Q: A histidine on a helix, with arginine and lysine nearby, marks this site on 2,4-dihydroxyhept-2-ene-1,7-dioic acid aldolase from Pseudomonadales.

The target sequence is: MRPRRKPVQPRARRCASKEASLKASPEHGSEFLTLAANTTVVTENPSRLINRLCKHWGHKFPVRHDEREGEIQLGIGHCRLAVVEAGLEVSVAGESAEQLQQLQQVVADHLKRMASDEILDFSWRP

The starting minibinder, 81 residues long, is: NSRERAERLLAELQRLFDPRFAKLSPEQRAEVERYMRELVRKADLSKEDREDLLYYISASMRDVEKYGYPGPLGKGAAAKQ

Predicted complex (target, then binder):
Amino acid sequence: MRPRRKPVQPRARRCASKEASLKASPEHGSEFLTLAANTTVVTENPSRLINRLCKHWGHKFPVRHDEREGEIQLGIGHCRLAVVEAGLEVSVAGESAEQLQQLQQVVADHLKRMASDEILDFSWRP
Amino acid sequence: NSRERAERLLAELQRLFDPRFAKLSPEQRAEVERYMRELVRKADLSKEDREDLLYYISASMRDVEKYGYPGPLGKGAAAKQ
């Protein structure tokens, strides 16, 4: 059986102008709070995990990455990855507690599946 | 070189993971998955580039299976409904 090719109209832009980076803490009131969580993941191959995760989402979201860092502008928040001395530092940020929890669960789930034979431990902290 | 071939193949695979793919039956998606994996296995790639593409396919299949389209982290995605 062959896959069906479908004439899908690509969207030129899915995100507004995004300048890179992180959303700072809100100063404009509670409805724009950004909540964040971070974890340091011990791994022998942090660069490979960055590459795999960023390529997994690269056609759906704005992504930049190299051997040491990755940044993904997700629909419900933001994910940053960085090589650190102990392995991989993962940071997620969202606008609500529910979005933050979703980011934590999904990002960790994907990284665990992208780690060949390694067992990754995620201990999220603010 | 291997990296350039892997990038081109990734772009081809990415086009297959669209809203139409998510609407296929599980059996039809499995057939497409088999095709994608065969493309990766036959391509002239380094071991590392091949493994990365195989992981891409596995993760994307699981996203469609578990979350549908547009996935768990698209705009408007909330924790639960």
């Amino acid at each position: 059986m062959r896959p069906r090719r479908k004439p899908v109209q690509p969207r030129a832009r899915r995100c507004a102008s995004k300048e890179a980076s992180l959303k700072a803490s809100p100063e404009h009131g509670s409805e724009f709070l950004t909540l964040a969580a971070n974890t340091t993941v011990v791994t022998e191959n942090p660069s490979r995990l960055i590459n795999r995760l960023c390529k997994h989402w690269g056609h759906k979201f704005p992504v930049r990455h190299d051997e040491r860092e990755g940044e993904i502008q997700l629909g419900i928040g933001h994910c940053r990855l960085a090589v650190v001395e102990a392995g991989l530092e993962v940071s997620v940020a969202g606008e609500s507690a529910e979005q933050l929890q979703q980011l934590q669960q999904v990002v960790a789930d994907h990284l665990k599946r992208m780690a060949s034979d390694e067992i990754l431990d995620f201990s999220w902290r603010p | 070189n291997s990296r350039e071939r892997a990038e081109r193949l990734l772009a081809e695979l990415q086009r297959l993971f669209d809203p139409r793919f998510a609407k296929l039956s599980p059996e039809q998606r499995a057939e497409v998955e088999r095709y994608m994996r065969e493309l990766v296995r036959k391509a002239d790639l380094s071991k590392e580039d091949r493994e990365d593409l195989l992981y891409y396919i596995s993760a994307s299949m699981r996203d469609v299976e578990k979350y549908g389209y547009p996935g768990p982290l698209g705009k408007g995605a909330a924790a639960k409904q």

How are its mutants judged?

A: Each is compared with the reference, the best design so far, and replaces it only by ranking better. All structures and outcomes are computed rather than measured, so real binding may differ.

Q: What does tryptophan in place of the binder's Asp52 do?

A: The mutant ranks far worse. Aspartate, on the binder's fourth helix, forms salt bridges with target Arg48 and Arg52 and a hydrogen bond with target Asn51. Tryptophan yields no reliable pose, probably because a bulky neutral ring cannot replace that charge pairing.

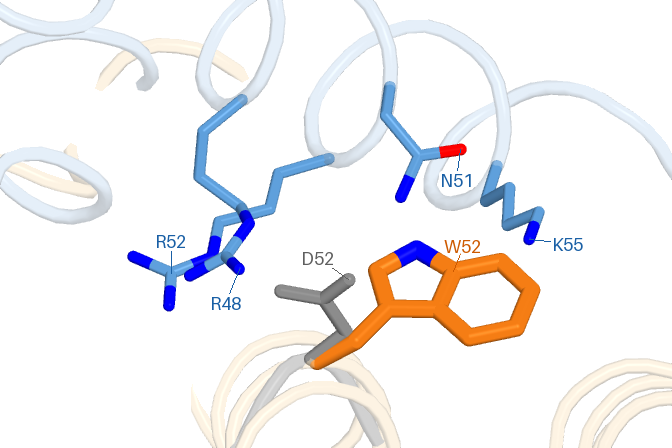
Tryptophan (orange) in place of Asp52 (gray), overlaid on the earlier pose, with target Arg48, Asn51, Arg52 and Lys55 in blue. Only one of the repeated predictions is pictured each time, with dashes for its possible hydrogen bonds; some don't hold up in repeat predictions, and the text doesn't count them.

Q: And glutamine in place of Ser60, on the same helix?

A: It is a far better predicted binder and becomes the reference. Serine only grazes target His56, whereas glutamine hydrogen-bonds to that residue's backbone and side chain and to target Lys60. The extra length apparently brings these polar partners within reach.

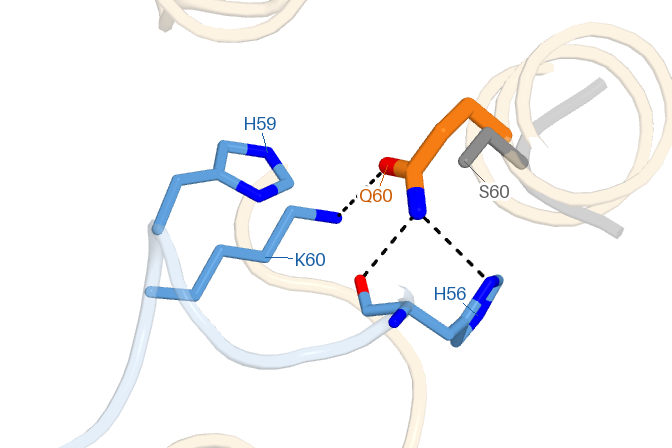
Glutamine in place of Ser60, with target His56, His59 and Lys60.

Q: What about tyrosine in place of Arg62?

A: That scores below the reference. Both side chains rest against target Arg113, and tyrosine removes a close approach of positive charges, so the contacts do not explain the decline.

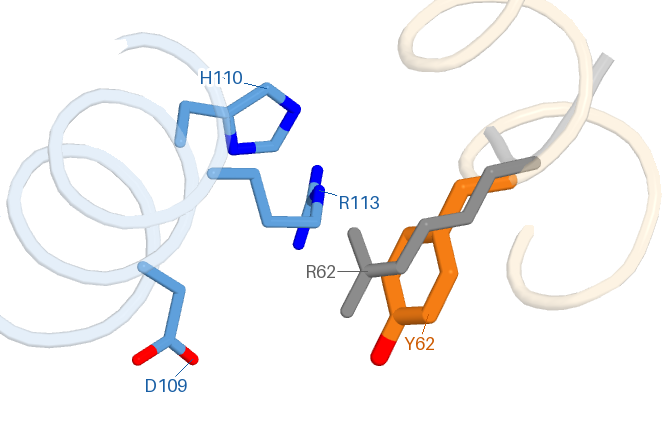
Tyrosine in place of Arg62, with target Asp109, His110 and Arg113.

Q: How does methionine in place of Phe17 fare?

A: The predicted effect is negative. Either residue at this loop position hardly reaches target His59, and binder Pro70 gains contact with target Lys60, leaving the cause unclear.

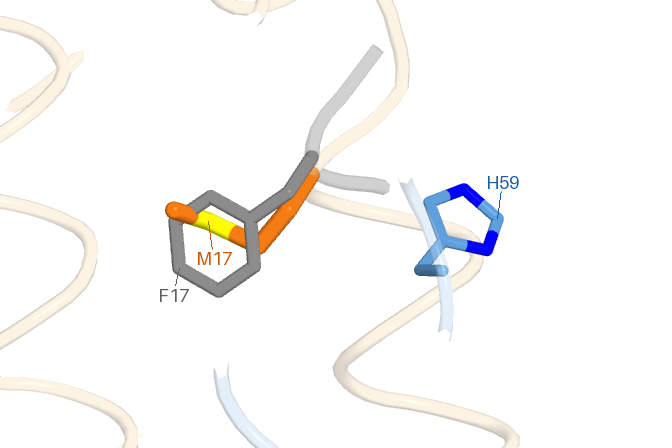
Methionine in place of Phe17, with target His59.

Q: What about tyrosines in place of both Ala59 and Pro72?

A: Together they rank far worse. Helical Ala59 sits just within reach of target His56, while Pro72, in a loop, lies against target Val106 and makes a backbone hydrogen bond with target Gln102. The mutant cannot be placed confidently. Crowding is plausible, but neither substitution can be singled out.

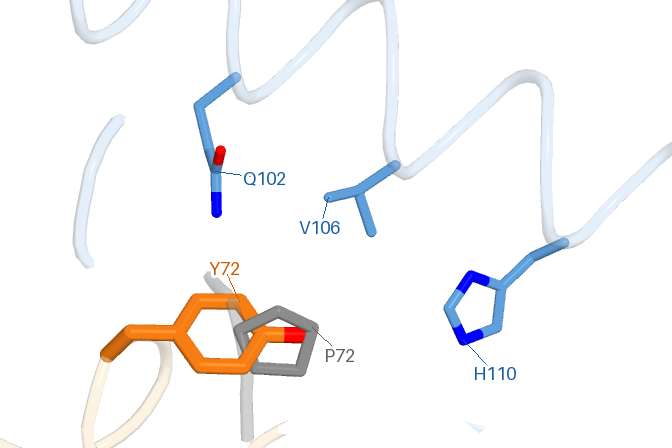
Tyrosine in place of Pro72, overlaid on the earlier pose, with target Gln102, Val106 and His110.

Q: And lysine in place of Tyr69?

A: This is a much poorer predicted binder. The loop tyrosine leans on target Lys60, and with lysine no dependable pose emerges. Trading a broad ring for a positive charge beside another lysine may both remove packing and add repulsion.

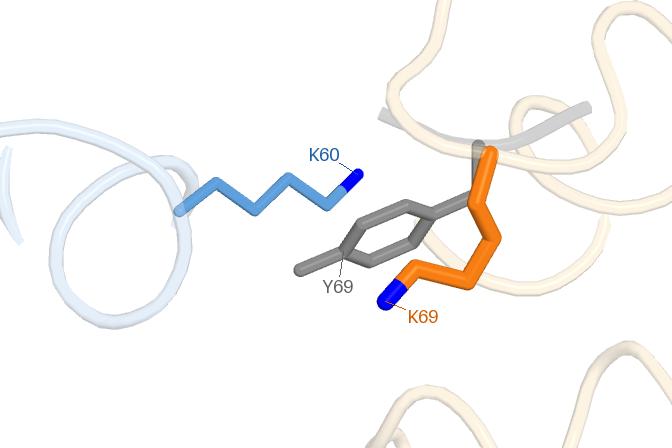
Lysine in place of Tyr69, with target Lys60.

Q: What happens with alanine in place of Leu73?

A: It scores far above the reference and is carried forward alongside Gln60. Leucine, in the loop, contacts target Trp57, Leu74, Ile76, Gln102, Leu103 and Val106. Alanine gives up target Gln102, Leu103 and Val106 but adds Phe61, keeping the backbone-to-backbone hydrogen bonds with target Gly75 and Ile76. A smaller side chain may let the loop settle more comfortably.

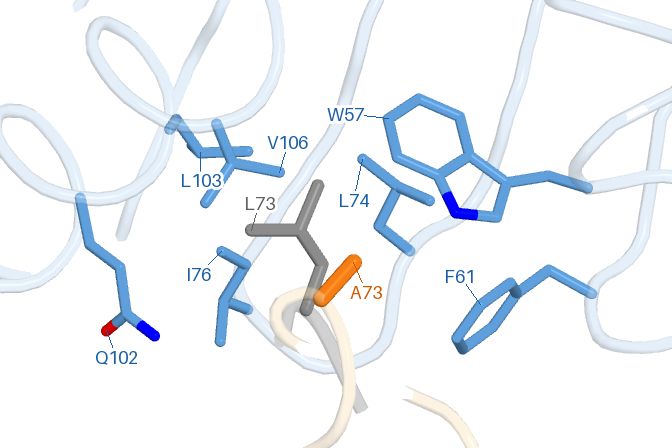
Alanine in place of Leu73, with target Trp57, Phe61, Leu74, Ile76 and Val106.

Q: And serine in place of Tyr56, on the fourth helix?

A: The predicted effect is strongly negative. Tyrosine lies against target Lys55 and His56, while serine finds no lasting partner. The binder shifts, and despite new hydrogen bonds elsewhere, its Gln60 loses target Lys60 and its Ala73 loses target Trp57. The ring seems to help position the wider interface.

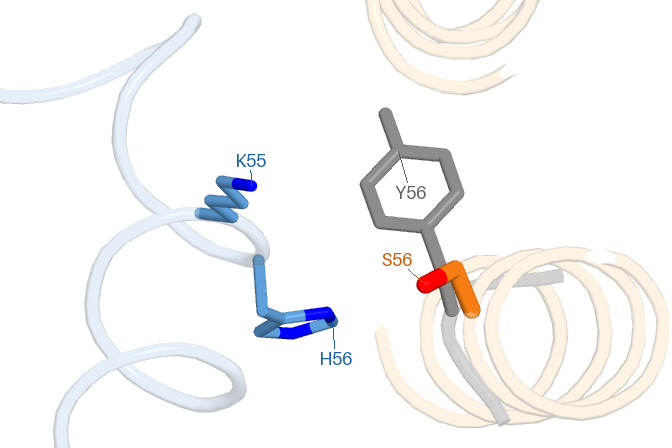
Serine in place of Tyr56, with target Lys55 and His56.

Q: What does leucine in place of Pro72 do?

A: The mutant ranks much worse. Leucine keeps proline's contact with target Val106, reaches target Trp57, and trades the hydrogen bond with target Gln102 for a backbone bond with Ile76. However, the pose moves, and binder Tyr55, Gln60 and Pro70 each lose packing. Proline's rigidity may hold the loop in a useful shape.

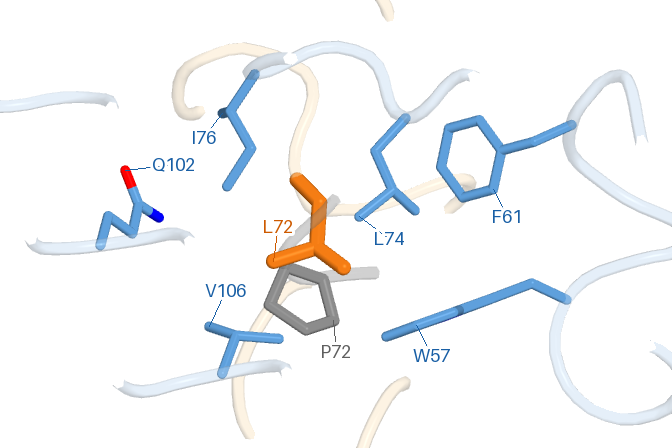
Leucine in place of Pro72, the old binder overlaid on the new pose, with target Trp57, Ile76, Gln102 and Val106.

Q: How about lysine in place of Ala59?

A: It scores far below the reference. Alanine lightly brushes target His56 and Met114, and lysine leaves the binder without a trustworthy placement. This space probably cannot house a long, charged side chain.

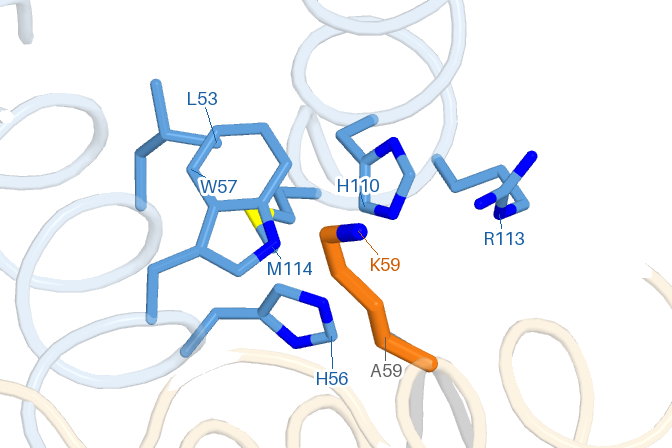
Lysine in place of Ala59, overlaid on the earlier pose, with target His56, His110, Arg113 and Met114.

Q: What about valines in place of both Tyr55 and Ala59?

A: The pair makes a better predicted binder, and both join the reference. Val55 retains tyrosine's contacts with target Arg52 and Met114 but not Arg113, while Val59 nestles against target His56 and Met114, which alanine only skims. Binder Tyr56 also gains target His59. Compact nonpolar groups may fit this stretch more evenly, though neither valine can take the credit alone.

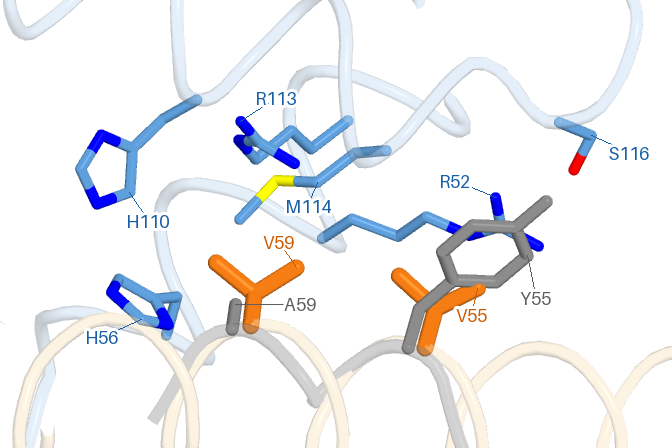
Valines in place of Tyr55 and Ala59, with target Arg52, His56, Arg113 and Met114.

Q: On the first helix, what about aspartate in place of Glu7 with valine in place of Leu10?

A: The ranking is essentially unchanged, so the reference stays. Aspartate preserves the salt bridge with target Lys55, and valine preserves the packing against it. The shorter pair appears to offer equivalent chemistry.

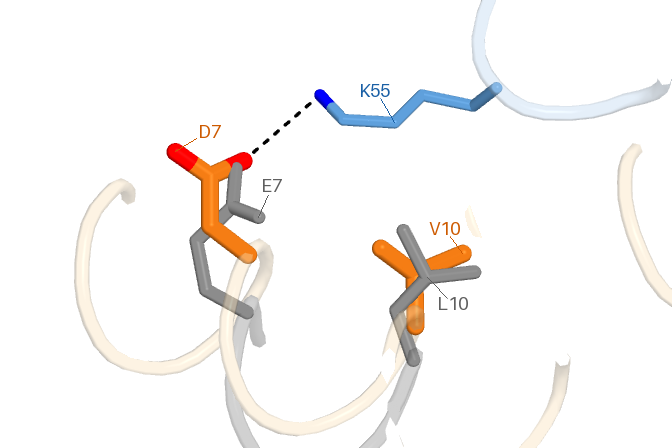
Aspartate in place of Glu7 and valine in place of Leu10, with target Lys55.

Q: And histidine in place of Asp63, on the fourth helix?

A: The predicted effect is large and negative. Aspartate hydrogen-bonds to target His56 and His110, whereas the mutant has no convincing pose. A compact carboxylate may link these histidines in a way that another ring cannot.

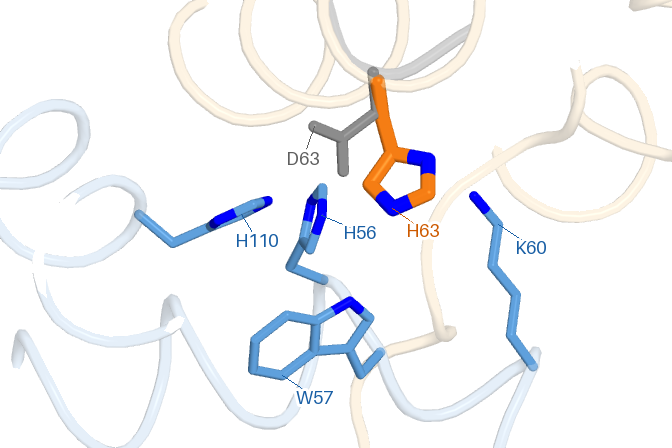
Histidine in place of Asp63, overlaid on the earlier pose, with target His56, Trp57, Lys60 and His110.

Q: What comes of leucine in place of Glu48 with tyrosine in place of Val55?

A: That combination ranks far worse. Glu48 lies against target Arg48 and makes a backbone hydrogen bond with it, and Val55 meets target Arg52 and Met114. The mutant's placement is uncertain. Losing an acid near arginine, adding bulk beside binder Val59, or both could be responsible.

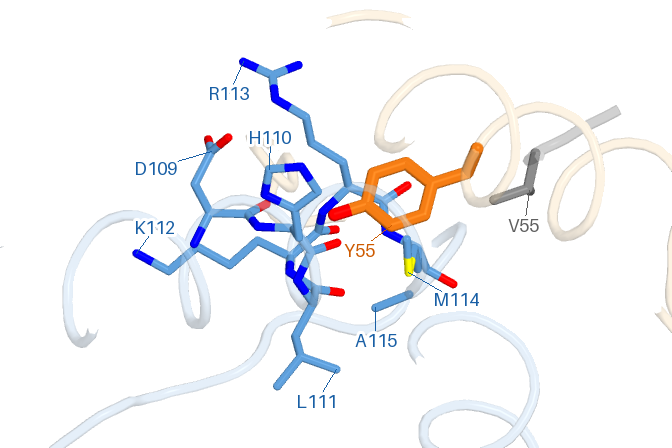
Tyrosine in place of Val55, overlaid on the earlier pose, with target His110, Arg113 and Met114.

Q: How does lysine in place of Arg62 compare?

A: It scores about level with the reference and is not kept. Lysine still rests against the like-charged target Arg113 but lacks arginine's salt bridge with target Asp109, suggesting that this bridge is dispensable.

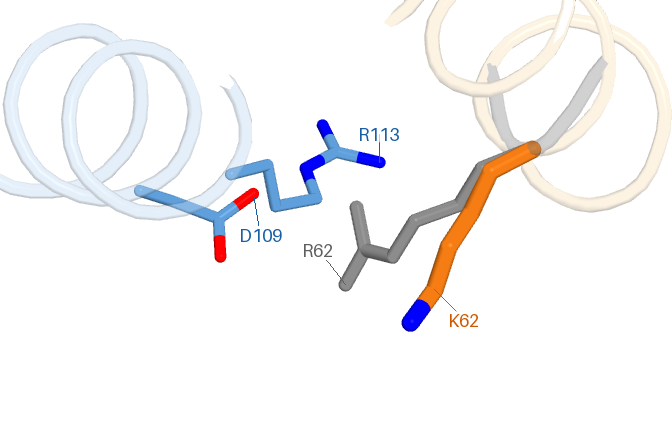
Lysine in place of Arg62, with target Asp109 and Arg113.

Q: And tryptophan in place of Glu48?

A: It is a far poorer predicted binder. Tryptophan abandons glutamate's partner, target Arg48, for target Lys55, while binder Leu10 and Gln14 lose their hold on that lysine. The large ring may be displacing the first helix.

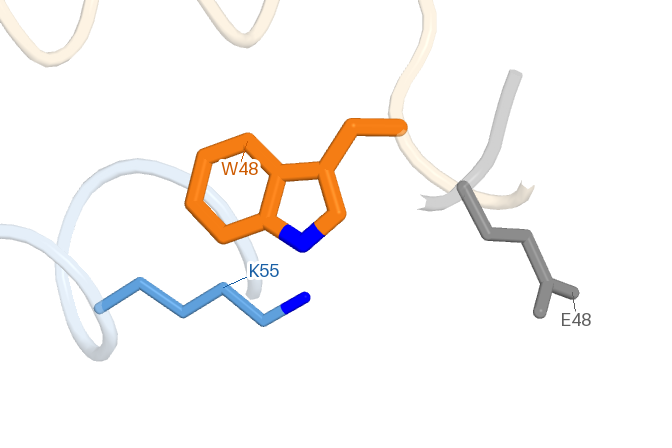
Tryptophan in place of Glu48, the old binder overlaid on the new pose, with target Lys55.

Q: What about serine in place of Asp63?

A: This mutant scores far below the reference. Serine keeps the hydrogen bond with target His110 but not His56, and new bonds from binder Lys66 and Tyr67 to target Asp109 do not compensate. Taken with the histidine mutant, this suggests the position needs an acid spanning the target's histidines.

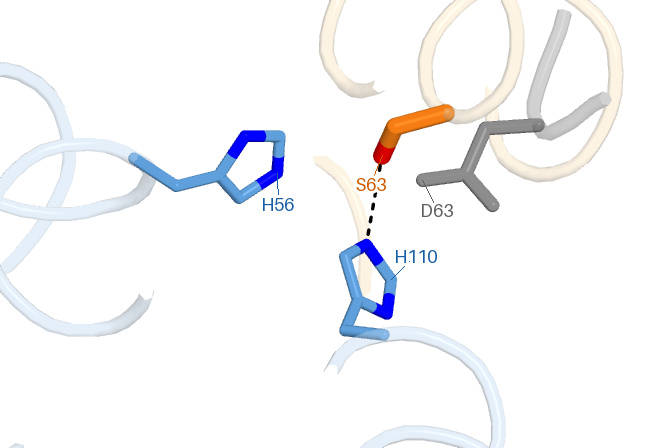
Serine in place of Asp63, with target His56 and His110.

Q: And tryptophan in place of Val55?

A: It ranks much worse. Tryptophan still touches target Arg52 but exchanges target Met114 for Arg113, and binder Glu48 loses its hydrogen bond with target Arg48. The ring is probably too large to sit where valine does.

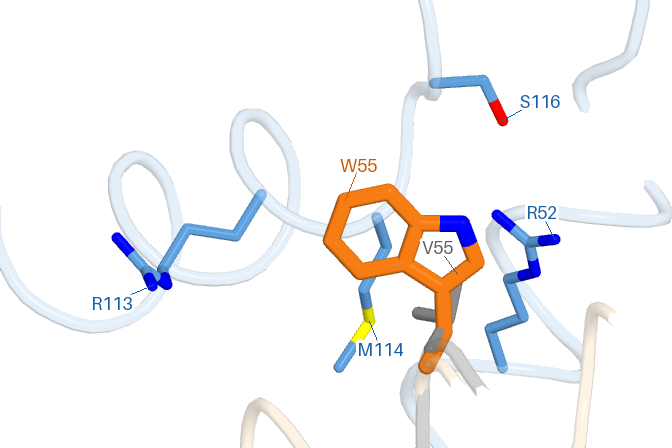
Tryptophan in place of Val55, with target Arg52, Arg113, Met114 and Ser116.

Q: Which design ranks highest overall?

A: The one carrying Val55, Val59, Gln60 and Ala73. It is a far better predicted binder than the start, with a confidently modelled interface.

Its sequence is: NSRERAERLLAELQRLFDPRFAKLSPEQRAEVERYMRELVRKADLSKEDREDLLVYISVQMRDVEKYGYPGPAGKGAAAKQ

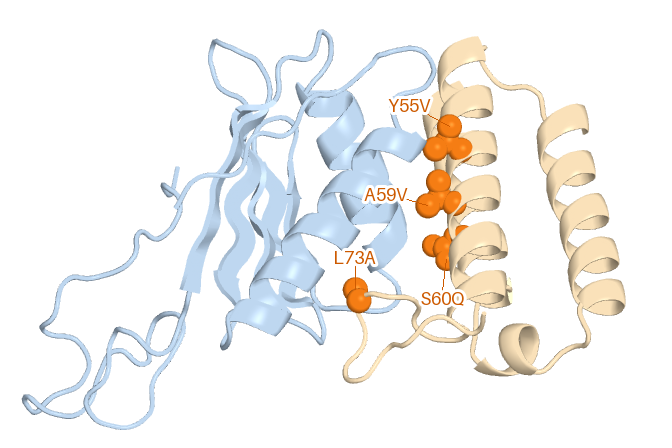
The whole final complex, with the target pale blue, the binder pale orange and side chains differing from the start as orange spheres.

Q: So what does this target want from a binder?

A: The predictions favor a helix built around target His56. On the binder, that means an aromatic Tyr56, a long polar Gln60, and an acidic Asp63 that also reaches target His110. They also favor acids at binder positions 48 and 52 facing the target's arginines, and valines together at 55 and 59 against target Met114. In the binder's loop, the preferred set is Tyr69 against target Lys60, a rigid Pro72, and a small Ala73 whose backbone pairs with the target's.

Conservative substitutions at binder positions 7, 10 and 62 appear tolerated, though tyrosine at 62 and methionine at 17 rank worse. The main things to avoid in the binder are tryptophan at 48, 52 or 55, lysine at 59 or 69, and giving up Tyr56, Asp63 or Pro72.